Substitutions in a minibinder against a Triticinae GDSL esterase/lipase

The target is a GDSL esterase/lipase from Triticinae, with this sequence: MTVKKNVHIIDLYTAFTSIVDHAPGKGSDLSKQFKRKLSPCCESLDSNGYCGQQGESSLELLYTVCDKSDKFFYWDDMHPTYAGWEAIMKQLEKPLKEFVDQD

The starting binder has this sequence: LKRRKYIIIVRIPKNSFFELPEELKDKISVKVEPPLKGDDGKFITFRFEVDDDDEFFRNLMLILRSLPTNIREPLQ

Structure prediction before any mutation:
Amino acid sequence: MTVKKNVHIIDLYTAFTSIVDHAPGKGSDLSKQFKRKLSPCCESLDSNGYCGQQGESSLELLYTVCDKSDKFFYWDDMHPTYAGWEAIMKQLEKPLKEFVDQD
Amino acid sequence: LKRRKYIIIVRIPKNSFFELPEELKDKISVKVEPPLKGDDGKFITFRFEVDDDDEFFRNLMLILRSLPTNIREPLQ
């Protein structure tokens, strides 16, 4: 007999798509807060570059940073902003608390 | 004294690089699991063993924040 009461599954992909898979102005309140759901706040100007890449001179722009990061879901190509993660965690919070509180 | 561990299974898009934060490498074991039933090769499934203690939610958040999530493909 096998008991798996200490195992919890997080479908992080579905958590992300529940926020970003909506047109502007659509979706839950968590989704609607983001004006830019797929475009990152920090963008490299070079297709092979990265957010924060230092140039060889002070006149060289290698990346841009948006004005209001809390309106963007993504910080860069791979990571949500702080607000983005808050929205993800708010979706996960109730199931996680129920999992931890089960006795 | 709690010695129990929670098993957290996380599904993310495939083709992601992952490195556990340095502060957690001594505390958390991680390994790749077979895909969940119904996946068609588009996801990676990780298995984390996380201590059942007062730091559980903090440690879980640090784990989740370290995972790359490349879902920037246009959604309809």
């Amino acid at each position: 007999m096998t008991v798996k009461k200490n195992v919890h599954i997080i479908d992080l992909y579905t958590a992300f798509t529940s926020i970003v898979d909506h047109a502007p102005g659509k979706g839950s309140d968590l989704s609607k807060q983001f004006k830019r759901k797929l475009s990152p706040c920090c963008e490299s100007l070079d297709s092979n570059g990265y957010c924060g890449q230092q140039g060889e001179s002070s006149l060289e722009l290698l990346y841009t940073v948006c004005d209001k990061s809390d309106k963007f879901f993504y910080w860069d190509d791979m990571h949500p902003t702080y607000a983005g993660w808050e929205a993800i965690m708010k979706q996960l919070e109730k199931p996680l608390k129920e999992f931890v509180d089960q006795d | 004294l709690k010695r129990r561990k929670y098993i957290i299974i996380v599904r993310i898009p495939k083709n992601s690089f992952f490195e556990l934060p340095e502060e957690l490498k001594d505390k958390i074991s991680v390994k790749v699991e077979p895909p969940l039933k119904g996946d068609d090769g588009k996801f990676i499934t990780f298995r984390f063993e996380v201590d059942d203690d007062d730091e559980f939610f903090r440690n879980l958040m640090l784990i989740l924040r370290s995972l790359p999530t490349n879902i920037r493909e246009p959604l309809q």

All structures and binding effects here are computed, not measured, and may be mistaken.

The first step is E23F+T69I+I71R, and the binder's predicted grip on the target loosens relative to the starting design, our first reference. In that design, binder loop residue T69 packs against target F16 and hydrogen-bonds with target Y74 and M78. Nearby I71 lies against target Y13 and F16, while E23, in the binder's second helix, makes no steady contact. The variant has no reliable modelled pose, so we cannot trace the decline to particular contacts, and the reference stays.

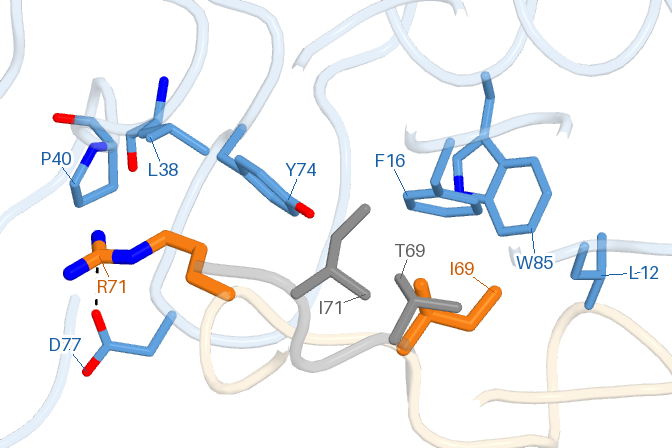
T69I+I71R near target F16, Y74 and D77, with old side chains in gray, new ones in orange and target residues in blue. In every panel, a dashed line is a polar contact in that particular model; the text counts only contacts that most of the models share.

The next step is I71R alone, and as a result predicted affinity is lost. Again no dependable pose emerges. This substitution is therefore enough to harm the starting design, perhaps because a long, charged side chain is a poor replacement for isoleucine where this loop rests on the aromatic rings of target Y13 and F16. It is not kept.

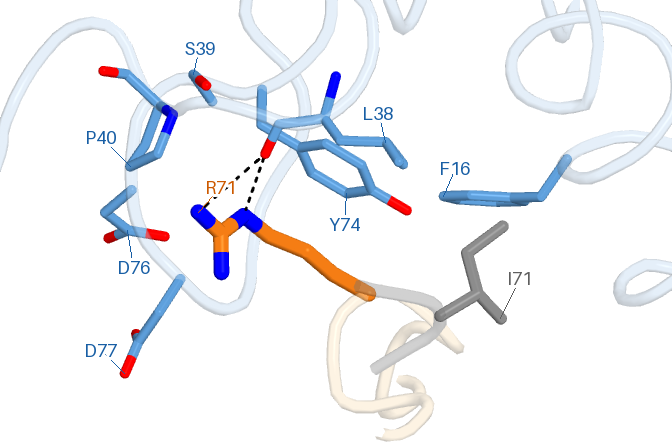
I71R, with target F16, L38, Y74 and D77.

With L36V+F43L, predicted affinity shows no real departure from the reference. Binder loop position 36 has no steady target contact with either side chain. In the binder's second strand, L43 packs against target Y13 as F43 did, suggesting that this contact does not need an aromatic ring. Binder L64 loses touch with target M89. The reference is unchanged.

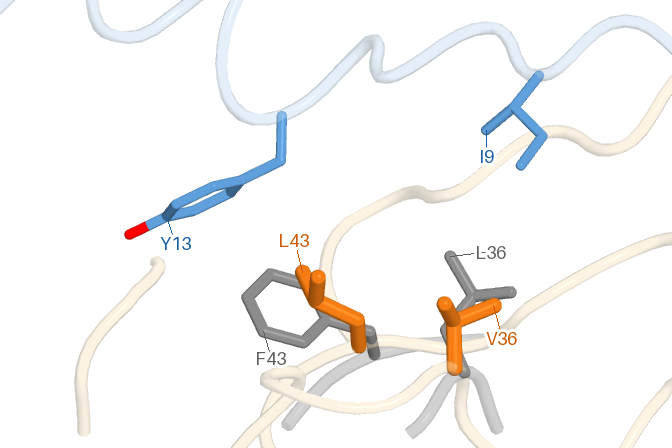
L36V+F43L, with target I9 and Y13.

With F43W in place, the binder is expected to bind the target worse. The original phenylalanine packs on target Y13, but the tryptophan variant cannot be placed with confidence. Since the smaller leucine was tolerated, the double ring may simply be too bulky here. The binder keeps F43.

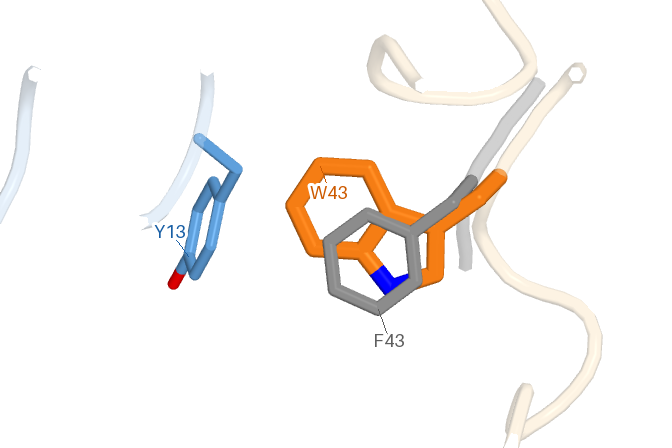
F43W beside target Y13, with the variant laid onto the earlier design's pose.

In terms of predicted binding, I7P+R65S+T69I makes the binder superior to the reference. Position 7 is in the binder's first strand, which pairs with the target's backbone. Proline has no amide hydrogen to donate, and the backbone bond to target N6 disappears, while the bond to target H8 and packing on V7 survive. In the binder's third helix, S65 touches target W85 as arginine did. I69 gives up the threonine's hydrogen bonds and only grazes target L12 and M78.

These local losses do not explain the gain. New packing elsewhere may contribute, as binder I8, I9 and L36 meet target H8, V7 and I9, respectively. No one substitution can take the credit, and all three enter the new reference.

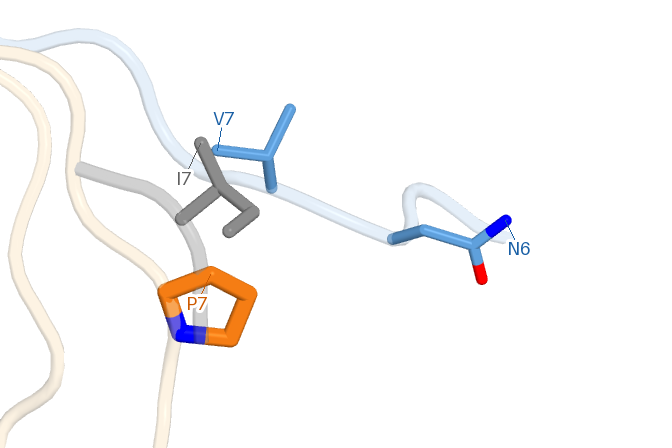
I7P, with target N6 and V7.

The next step is P74F, and the modelled grip tightens. The proline in this binder loop scarcely reaches target Y13, whereas phenylalanine packs against target L12, Y13 and F16. A large nonpolar ring plausibly covers hydrophobic surface that proline left open. The loop also shifts: binder I71 leaves target L12 and Y13, packs on target Y74 and H79, and forms a backbone bond with target M78. P74F is carried forward.

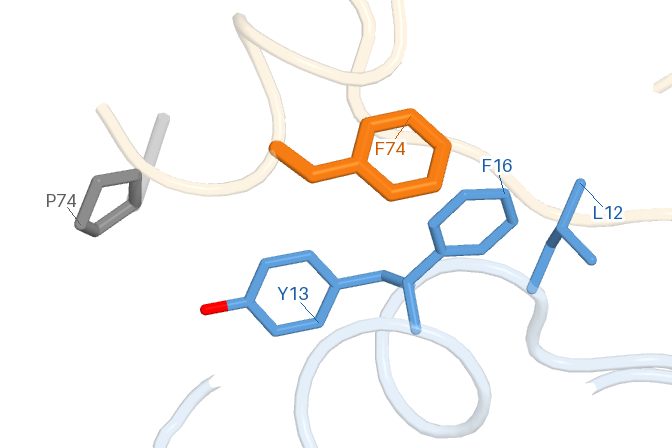
P74F with target L12, Y13 and F16, the old binder laid onto the new pose.

As a result of F56L+I71R, predicted affinity is gained. In the binder's third helix, L56 keeps the phenylalanine's contact with target L96 but lets go of V100. Binder I71 had been packing on target F16, Y74, M78, H79 and P80. Arginine instead lies along target L38, P40 and Y74, hydrogen-bonds to the backbone of L38, and makes both a salt bridge and a backbone bond with target D77.

Recall that I71R hurt the starting design. A likely reading is that the rearranged loop now offers arginine an acidic partner, while F74 covers the aromatic patch. Its effect cannot be separated from that of F56L, however, and both join the reference.

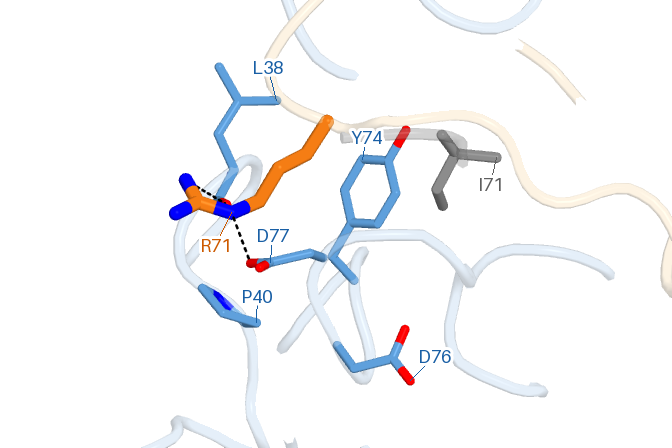
I71R with target L38, P40, Y74 and D77, the old binder laid onto the new pose.

For R4K+M61P+E73F, predicted affinity declines from the reference. Binder R4, in the loop before the first strand, forms a salt bridge with target D103, which lysine hardly reaches. Binder M61 spans target Y82, W85, E86 and M89; proline retains only M89 and may also distort the third helix. In the binder's last loop, F73 packs on target Y13, which glutamate only brushed, but this apparently does not compensate. The set is dropped.

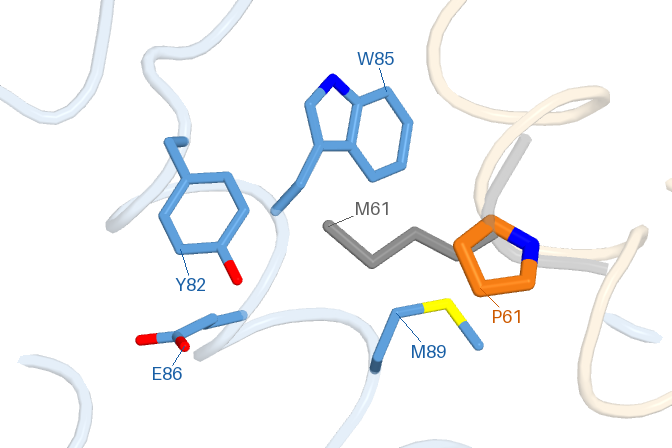
M61P, with target Y82, W85, E86 and M89.

With F57Y+I69Q in place, the binder is predicted to bind far worse, and it has no trustworthy pose. In the reference, F57 of the third helix packs on target E93, L96 and K97. Binder I69 by now sits among target L12, F16 and W85, with backbone bonds to target Y74 and M78. Both substitutions bring polar groups into nonpolar packing, which could be costly if those groups find no partners. Neither is kept.

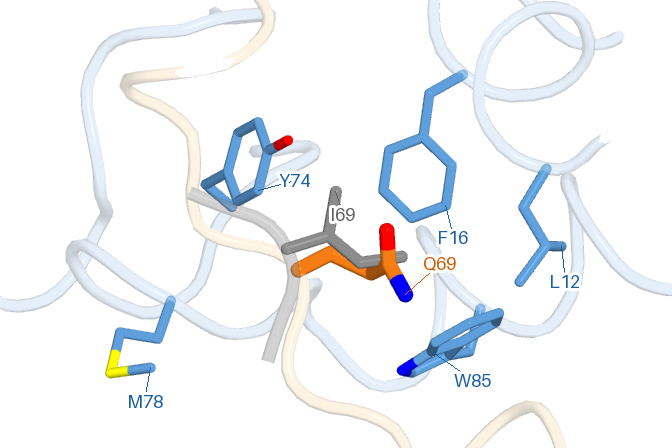
I69Q, with target L12, F16, Y74, M78 and W85.

In terms of expected binding, I9Y+S65F+I69F leaves the binder far inferior to the reference. Binder Y9 preserves the strand's backbone bonds and its packing on target V7 and I9, and F65 still touches target W85. F69 keeps the isoleucine's contacts except that with W85, while binder M61 loses target Y82 and E86. Three added rings may crowd the interface, though such modest contact changes hardly account for so large a drop. The reference stands.

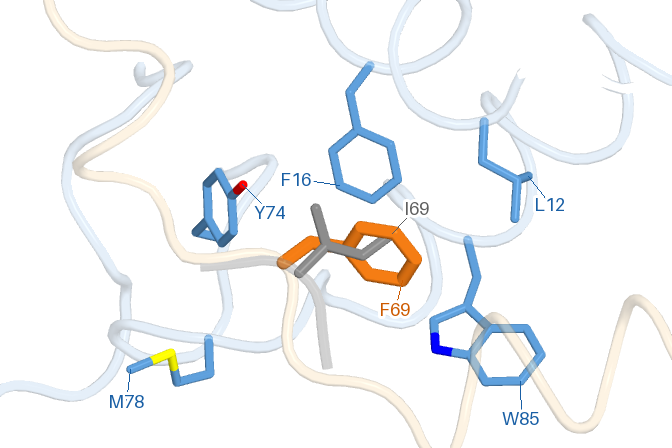
I69F, with target L12, F16, Y74, M78 and W85.

The predicted grip of the Y6W+L75I variant loosens. In the binder's first strand, tryptophan packs on target F99 and V100 just as tyrosine does, reaching no new partner. Near the binder's C-terminus, L75 packs on target L38, but isoleucine makes only glancing contact. Its branch point lies closer to the backbone, which may shorten its useful reach. Either change could be responsible, and both are discarded.

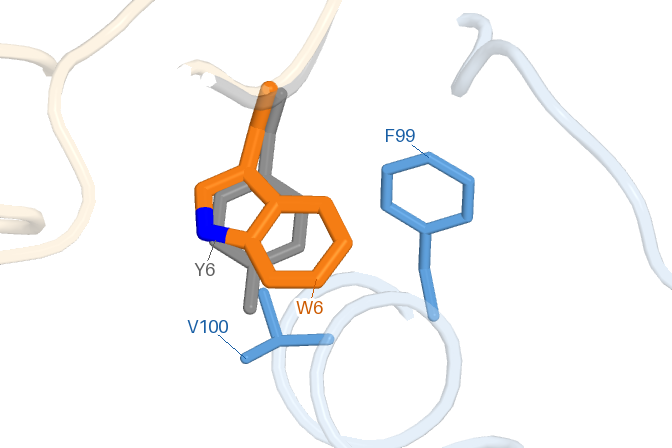
Y6W, with target F99 and V100.

As a result of I9V+L36I+N70Q, predicted affinity is lost. Binder V9 keeps the strand pairing but, one carbon shorter, no longer packs on target I9, and binder I36 also draws back from that residue. In the binder loop, Q70 touches target M78 as asparagine did, although neighbouring I69 loses its backbone bond to M78 and its packing on target W85. Thinner coverage of target I9 and a looser loop are both possible causes. The reference remains.

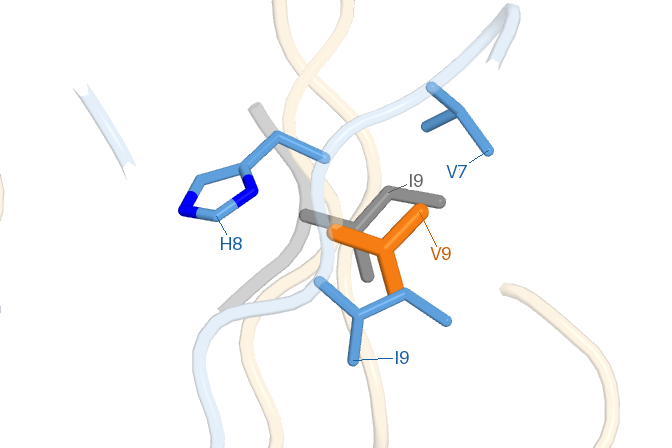
I9V, with target V7, H8 and I9.

With R4H+F43V, predicted affinity is about level with the reference. Histidine at binder position 4 gives up the salt bridge to target D103, but also removes a positive charge from beside target K4, so the effects may offset each other. Binder V43 still packs on target Y13, again suggesting that a smaller nonpolar side chain suffices. The pair is not adopted.

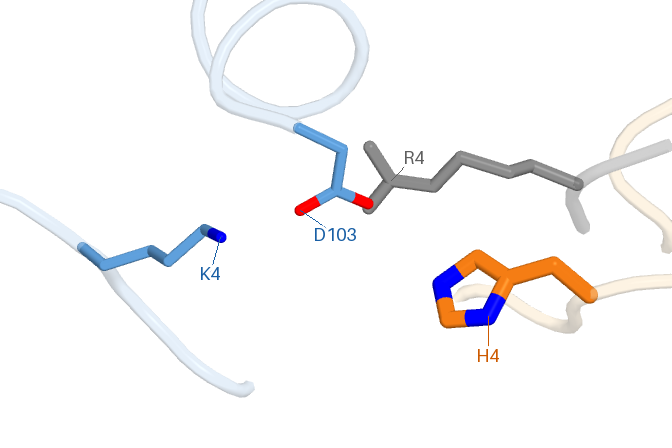
R4H, with target K4 and D103.

With V10I in place, the binder is expected to bind worse. Both side chains pack against target L12 from the binder's first strand. The losses appear elsewhere, between binder I8 and target H8, binder M61 and target E86, and binder I69 and target W85. One extra carbon may nudge a closely fitted interface out of position. Valine stays.

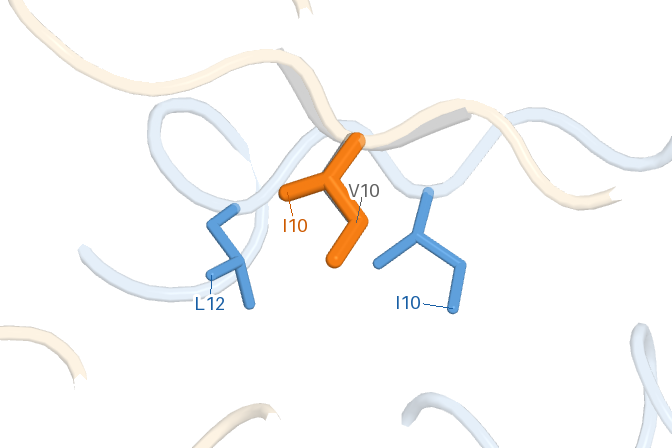
V10I, with target I10 and L12.

In terms of modelled binding, L36F+F43W+F74Y makes the binder far inferior to the reference. Each new residue keeps its predecessor's partners: binder F36 has target I9, W43 has target Y13, and binder Y74 has target Y13, F16, T17, V20 and L38. Binder R72 gains a salt bridge to target D77, but M61 loses target Y82, W85 and E86. F43W was already unfavorable alone, and the added hydroxyl at 74 may suit its largely nonpolar surroundings poorly. All three are rejected.

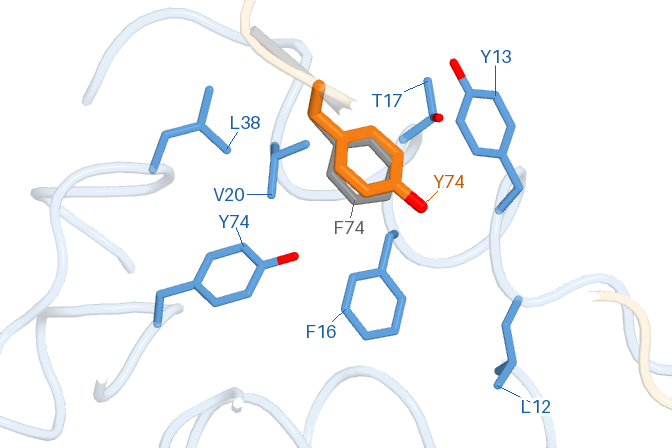
F74Y, with target L12, Y13, F16, T17, V20, L38 and Y74.

The next step is P68K, and the predicted grip loosens sharply. Both residues pack on target M78, so the direct contact explains little. Proline restricts the backbone, and it may hold the loop after the binder's third helix in a shape that flexible, charged lysine cannot maintain. Contacts shift along that helix too, with binder F57 losing target E93 and M61 losing target Y82. P68 is retained.

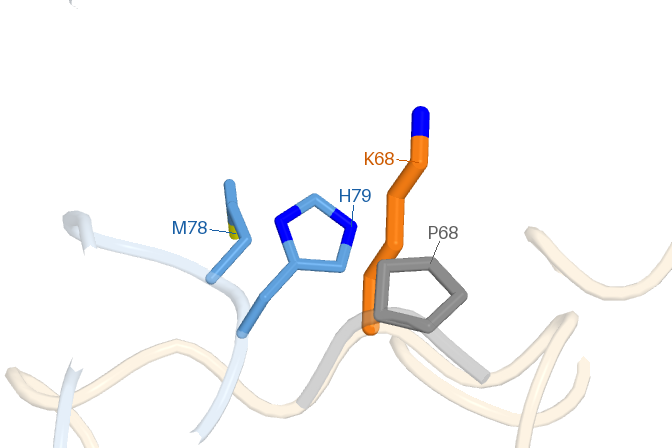
P68K, with target M78 and H79.

As a result of M61F+L67F+N70P, predicted affinity is gained. Binder F61 packs on target W85 and M89, giving up the methionine's contacts with Y82 and E86. In the following loop, F67 only skims target W85, and P70 lightly touches target Y74, D77 and M78, where asparagine packed on M78. Binder E19 newly meets M78. The contacts do not clearly explain the gain, though a ring against W85 and a stiffer loop could each help. All three are kept.

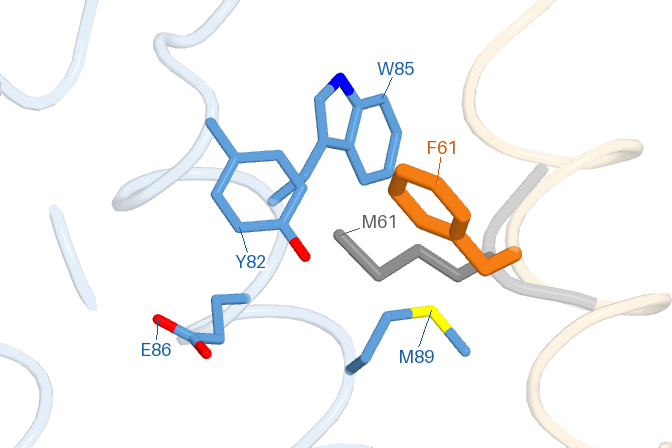
M61F, with target Y82, W85, E86 and M89.

This last reference is the best design overall, with a confidently modelled interface and far better predicted binding than the start. It carries I7P+F56L+M61F+R65S+L67F+T69I+N70P+I71R+P74F.

Its sequence is: LKRRKYPIIVRIPKNSFFELPEELKDKISVKVEPPLKGDDGKFITFRFEVDDDDELFRNLFLILSSFPIPRREFLQ

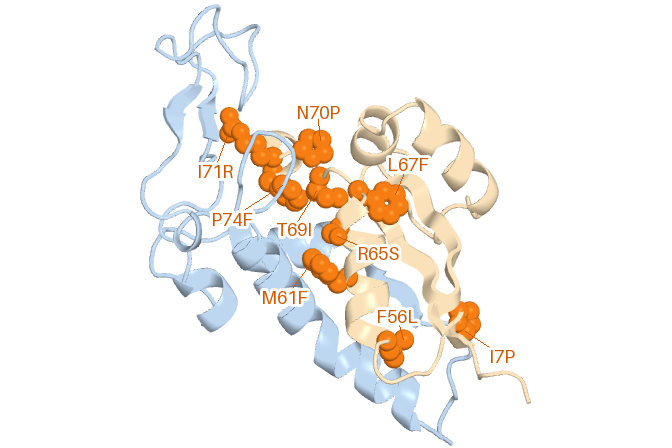
The whole final complex, with the target in pale blue, the binder in pale orange and side chains that differ from the start as orange spheres.

For this target, the predictions favor a binder strand that pairs with the backbone of target H8, I10 and L12, with compact nonpolar side chains at binder I9 and V10. Alongside it they favor a hydrophobic helix face, with binder F57, L60, F61 and L64 covering target W85, M89 and L96. The following loop fares best with proline at 68, isoleucine at 69 against target L12 and F16, and phenylalanine at 74 against target Y13 and F16. Arginine at 71, reaching target D77, appears useful only once the loop is arranged to accommodate it. Binder position 43 accepts phenylalanine, leucine or valine.

The predictions argue against tryptophan at binder position 43, isoleucine at 10 and lysine at 68. With less certainty, because these changes came in groups, they also discourage proline at 61, added polar groups at 57, 69 and 74, and several new aromatic rings at sites that are already well packed.